# Nanobody replacements against a phage tail assembly protein

An asparagine on one helix of the target, a phage tail assembly protein, hydrogen-bonds to two different loops of the starting nanobody. Beside it lie an acidic patch and a hydrophobic one. Nothing here comes from an experiment: all structures and effects on binding are model predictions.

Target: MESLLDSMTITLSRPFIIKGESCDTITIREPKLRDRIMFSNDKSGLEERTATMLARLANLEREDLYALPACDYDQIEAAFNELVKHPKDRHQI

Starting nanobody: DVQLQASGGGSVQAGGSLRLSCVASQNLSRFSLLGWYRQVPGSQRERVALINPFGTTYAGSVEGRFTISRDNAKNSIYLQMNNLKPEDSAVYYCRAVGFRVYWGQGTQVTVSS

Numbering is sequential along each chain, with no antibody scheme applied. The asparagine is target N81, which bonds to the backbone of binder CDR1 and CDR3. Binder CDR2 covers target F39, M53 and F80, while binder R95 pairs with target D74 and E77. Each mutant is made from, and compared with, the template: the best design so far.

1. S32D/N52D is predicted to weaken binding greatly. In the template, the backbone of S32 in CDR1 bonds to target N81, and N52 in CDR2 rests against target F39. The mutant has no reliable pose. Two new negative charges may suit this partly acidic, partly hydrophobic surface poorly.

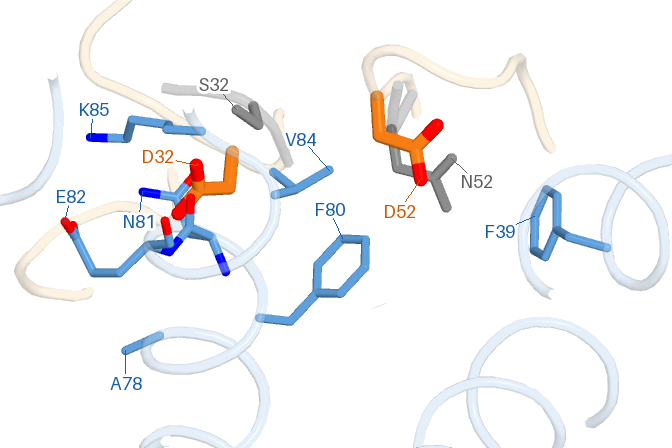
S32D/N52D laid onto the template's pose near target F39 and N81, with old side chains gray, new ones orange and target residues blue. In every panel, a dashed line is a polar contact in that particular model; a bond that most other predictions lack is treated as absent in the text.

2. R30H/S32N raises predicted affinity. The backbone bond from position 30 moves from target K85 to N81. N32 keeps the serine's backbone bond to N81, adds a side-chain bond and touches target V84. The longer amide plausibly pairs better with N81, though the two CDR1 replacements are not separated. This mutant becomes the template.

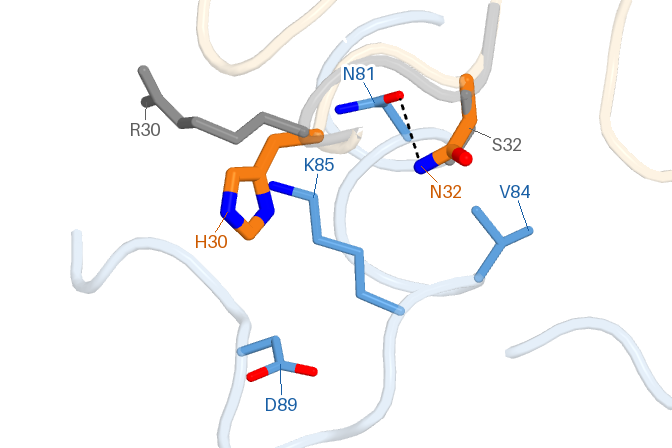
R30H/S32N beside target N81, V84, K85 and D89.

3. With H30R/N52L, predicted binding is weaker. The restored arginine keeps the backbone bond to target N81, and L52 reaches target M53 as well as F39. However, binder T56 loses its backbone bond to target R49, and T57 stops packing against that residue. The leucine may displace its CDR2 neighbours, but the reversion could also contribute.

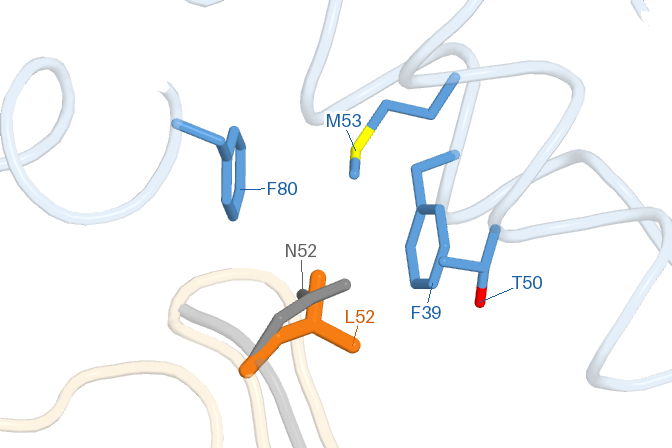
N52L among target F39, T50, M53 and F80.

4. F54W/F99Y improves the modelled interface. In CDR2, W54 meets the same target residues as the phenylalanine: P31, D35, R36, F39, M53 and F80. Its larger ring may fill this pocket more fully. In CDR3, Y99 stays against target E82 and H91, loses I93 and gains a backbone bond to E82. Either replacement could account for the gain, and both enter the template.

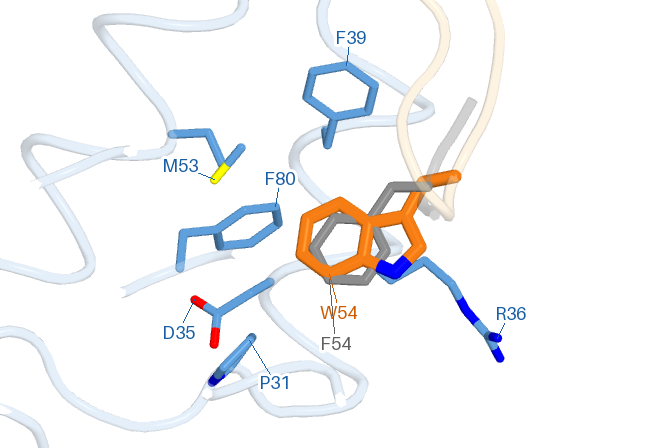
F54W surrounded by target P31, D35, R36, F39, M53 and F80.

5. P53T/Y58R is predicted to be very harmful. Binder P53 lies against target F80 and V84, whereas T53 makes no lasting contact. Position 58 only grazes target L46 in either form. Losing the proline is the likelier cause, since its ring offers a nonpolar surface and may also hold CDR2 in shape.

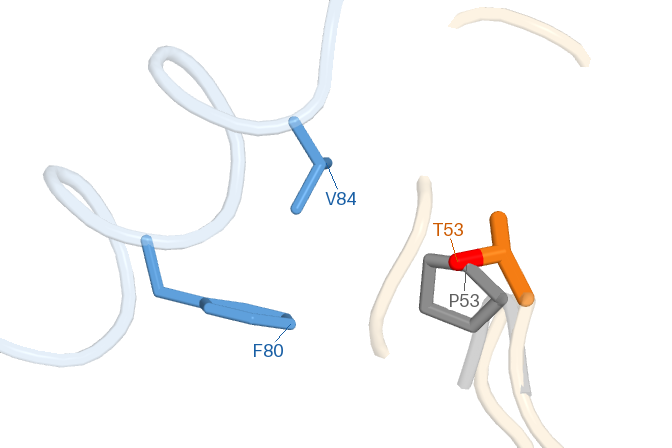
P53T beside target F80 and V84.

6. L33M/T56S leaves predicted affinity about the same. In CDR1, M33 keeps the leucine's contacts with target E77 and F80 but not N81. In CDR2, S56 forms a backbone bond to target R49, which the threonine hardly reaches, while binder P53 loses target F80. These small gains and losses may cancel, and the template is kept.

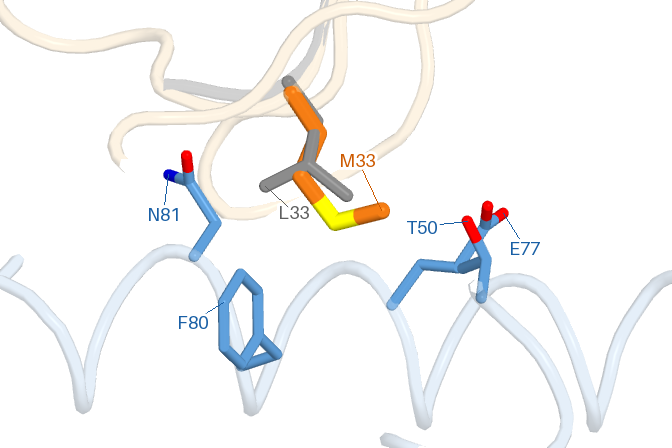
L33M near target T50, E77, F80 and N81.

7. For N32S/R95G, predicted binding is much weaker, and no dependable pose emerges. The serine removes the amide that bonds to target N81, and the glycine removes the CDR3 salt bridges to target D74 and E77. Because the starting design holds a pose with S32, suspicion falls mainly on the lost arginine.

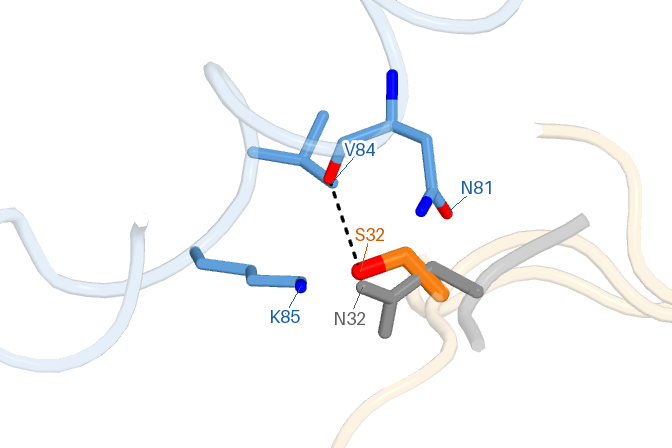
N32S near target N81, V84 and K85.

8. Under L33N/Y99I the modelled interface deteriorates sharply. N33 hydrogen-bonds to target E77 and N81 but gives up the leucine's packing on F80, and binder H30 and N32 lose their original bonds to N81. I99 only brushes target H91 and Q92, without the tyrosine's hold on E82. The new polar contacts apparently do not make up for these losses.

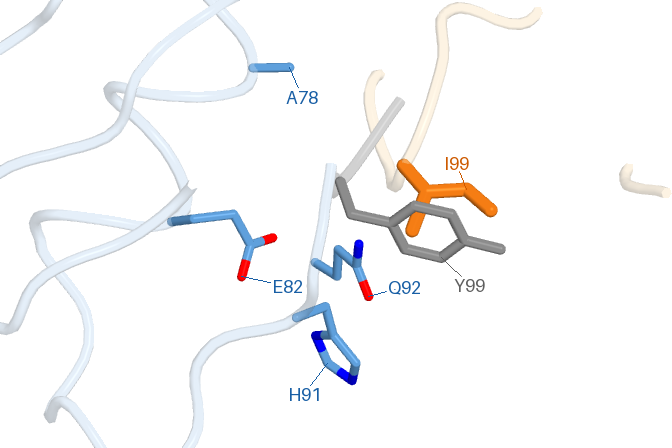
Y99I near target A78, E82, H91 and Q92.

9. R95D/V101A gives far lower predicted affinity. In the template, these CDR3 residues both meet target D74, and R95 also pairs with E77. The mutant cannot be placed with confidence. An aspartate facing two carboxylates probably turns attraction into repulsion, and the alanine offers less surface for packing.

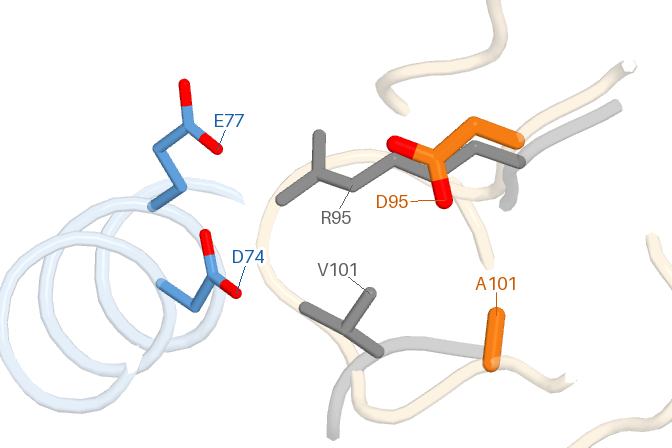
R95D/V101A opposite target D74 and E77.

10. N52D/G98S is predicted to weaken binding substantially. D52 still touches target F39, and S98 in CDR3 keeps the glycine's backbone bond to target N81. Yet binder N32 loses its side-chain bond to N81, and L33 no longer packs there. The serine may crowd N81, or the new charge may sit badly against F39.

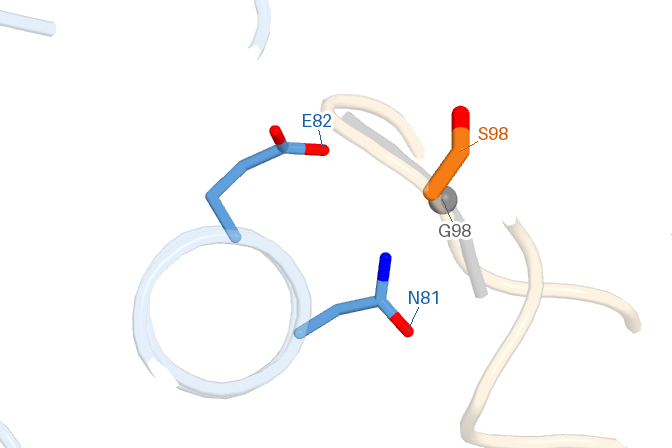
G98S beside target N81 and E82.

11. G98L/Y99F makes predicted binding far weaker. L98 loses the backbone bond to target N81 and merely skims A78, N81, E82 and K85. F99 packs against target E82 and H91 without the backbone bond to E82. Phenylalanine serves at 99 in earlier templates, so the likelier problem is a bulky residue where glycine lets CDR3 approach the helix.

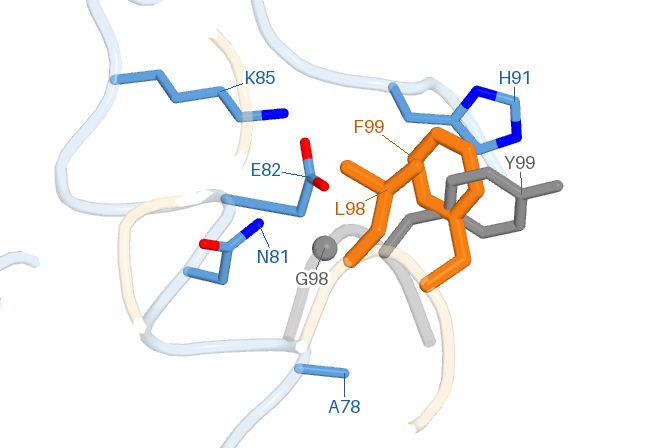
G98L/Y99F along target A78, N81, E82, K85 and H91.

12. A59Q/R95L lowers predicted affinity steeply and leaves no trustworthy pose. A59 in CDR2 has only marginal contact with target L46, whereas R95 bridges target D74 and E77. Leucine supplies bulk without charge, which suggests that the acidic patch needs the positive charge itself.

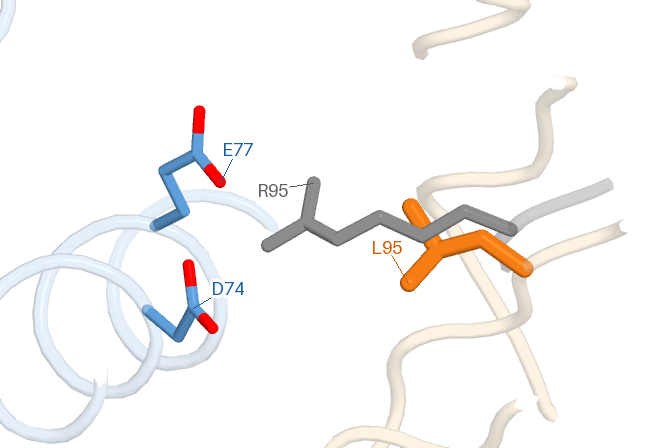
R95L facing target D74 and E77.

13. V97L/Y99L is predicted to be highly harmful. In the template's CDR3, V97 fits against target E77 and A78, and Y99 lies on E82 and H91. The mutant has no well-defined pose, so contacts cannot explain the result. A longer side chain at 97 and the missing ring at 99 are both plausible causes.

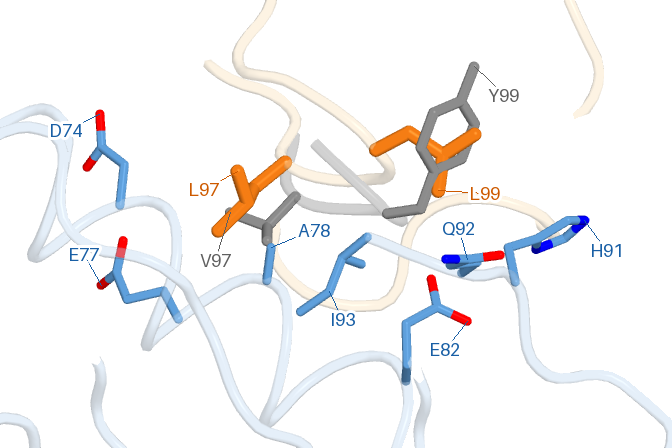
V97L/Y99L near target E77, A78, E82 and H91.

14. With N52V/R100V, the modelled interface deteriorates markedly. V52 touches target F39 as the asparagine does, while V100 in CDR3 loses the arginine's faint contact with target A78. Elsewhere, binder T57 loses its hydrogen bond to target R49, and L33 leaves target E77. The branched valine may disturb CDR2, or losing a positive charge near the acidic helix may matter.

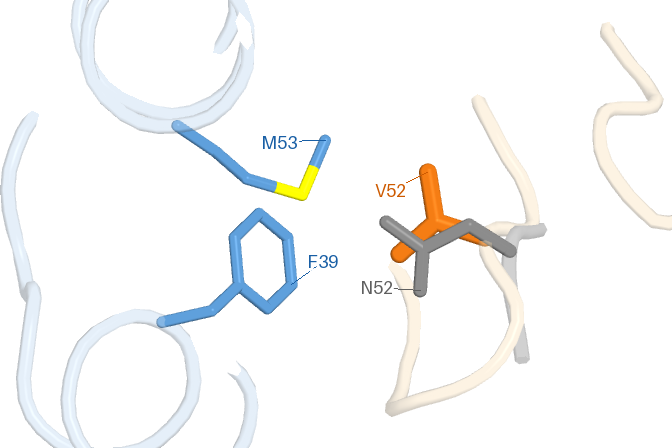
N52V beside target F39 and M53.

15. N52S/T57L is predicted to strengthen binding. The small S52 nearly withdraws from target F39. L57 gives up the threonine's hydrogen bond to target R49 but packs against F39, L46 and R49, and binder H30 gains contact with target D89. The serine may make room for leucine to cover this largely nonpolar surface, though neither replacement is tried alone. Both enter the template.

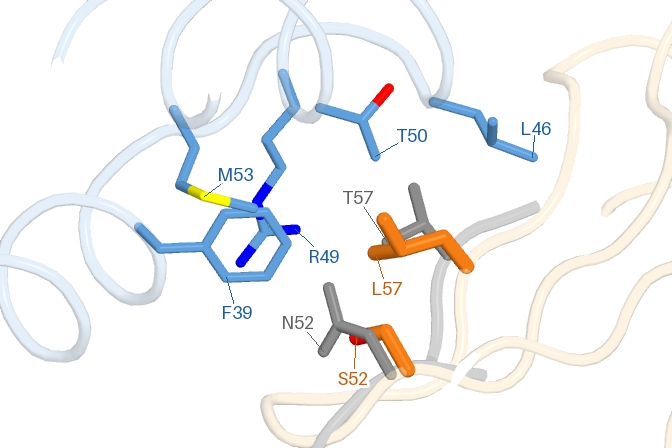
N52S/T57L near target F39, L46, R49, T50 and M53.

16. For R95G/V101N, predicted affinity is much lower. The glycine removes the salt bridges to target D74 and E77, and a polar asparagine replaces the valine that packs on D74. No reliable pose remains, as in every mutant lacking R95, although each of those also carries another replacement.

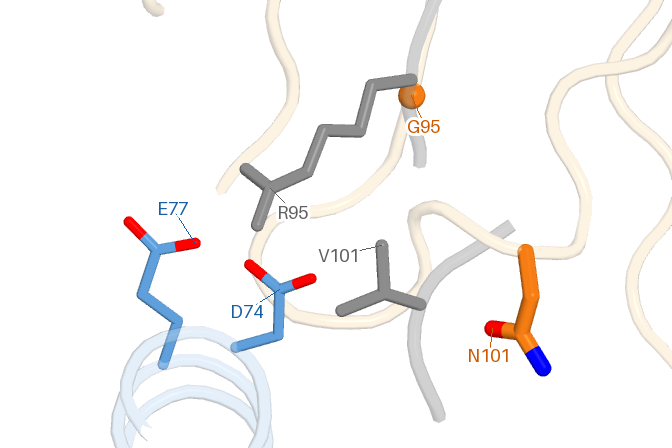
R95G/V101N near target D74 and E77.

The best design is mutant 15, which carries R30H/S32N/N52S/F54W/T57L/F99Y. Its modelled pose is confident, and its predicted binding is far stronger than that of the start.

Final nanobody: DVQLQASGGGSVQAGGSLRLSCVASQNLSHFNLLGWYRQVPGSQRERVALISPWGTLYAGSVEGRFTISRDNAKNSIYLQMNNLKPEDSAVYYCRAVGYRVYWGQGTQVTVSS

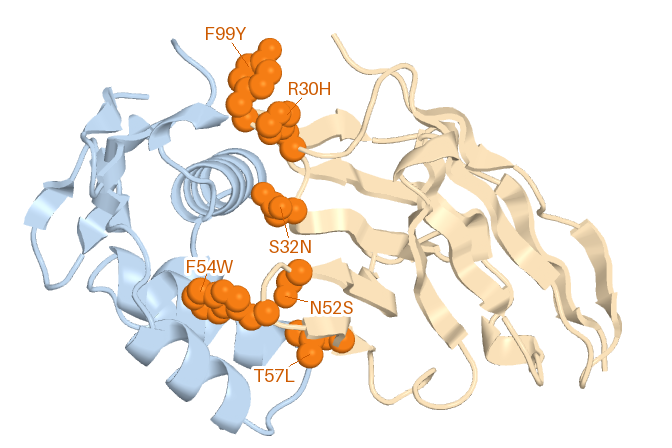
The final complex, with the target pale blue, the binder pale orange and side chains that differ from the start as orange spheres.

The predictions favor a binder that meets three parts of this target. At the acidic patch, target D74 and E77, they favor arginine at binder 95, with valines at 97 and 101 packing nearby. Framework R47 adds salt bridges to target E47 and E77. Around target N81, they favor backbone bonds from binder 30, 32 and 98, with histidine at 30, an amide at 32 and glycine at 98. Next to these, an aromatic ring at 99 covers target E82 and H91.

On the hydrophobic patch, the favored residues are tryptophan at binder 54, proline at 53, leucine or methionine at 33, and leucine at 57 paired with a small serine at 52. Since every replacement comes with a partner, these individual preferences are inferences. The predictions argue against losing R95, placing aspartate at 32 or 52, enlarging G98, putting aliphatic residues at 52 or 99, and making 33 or 53 polar.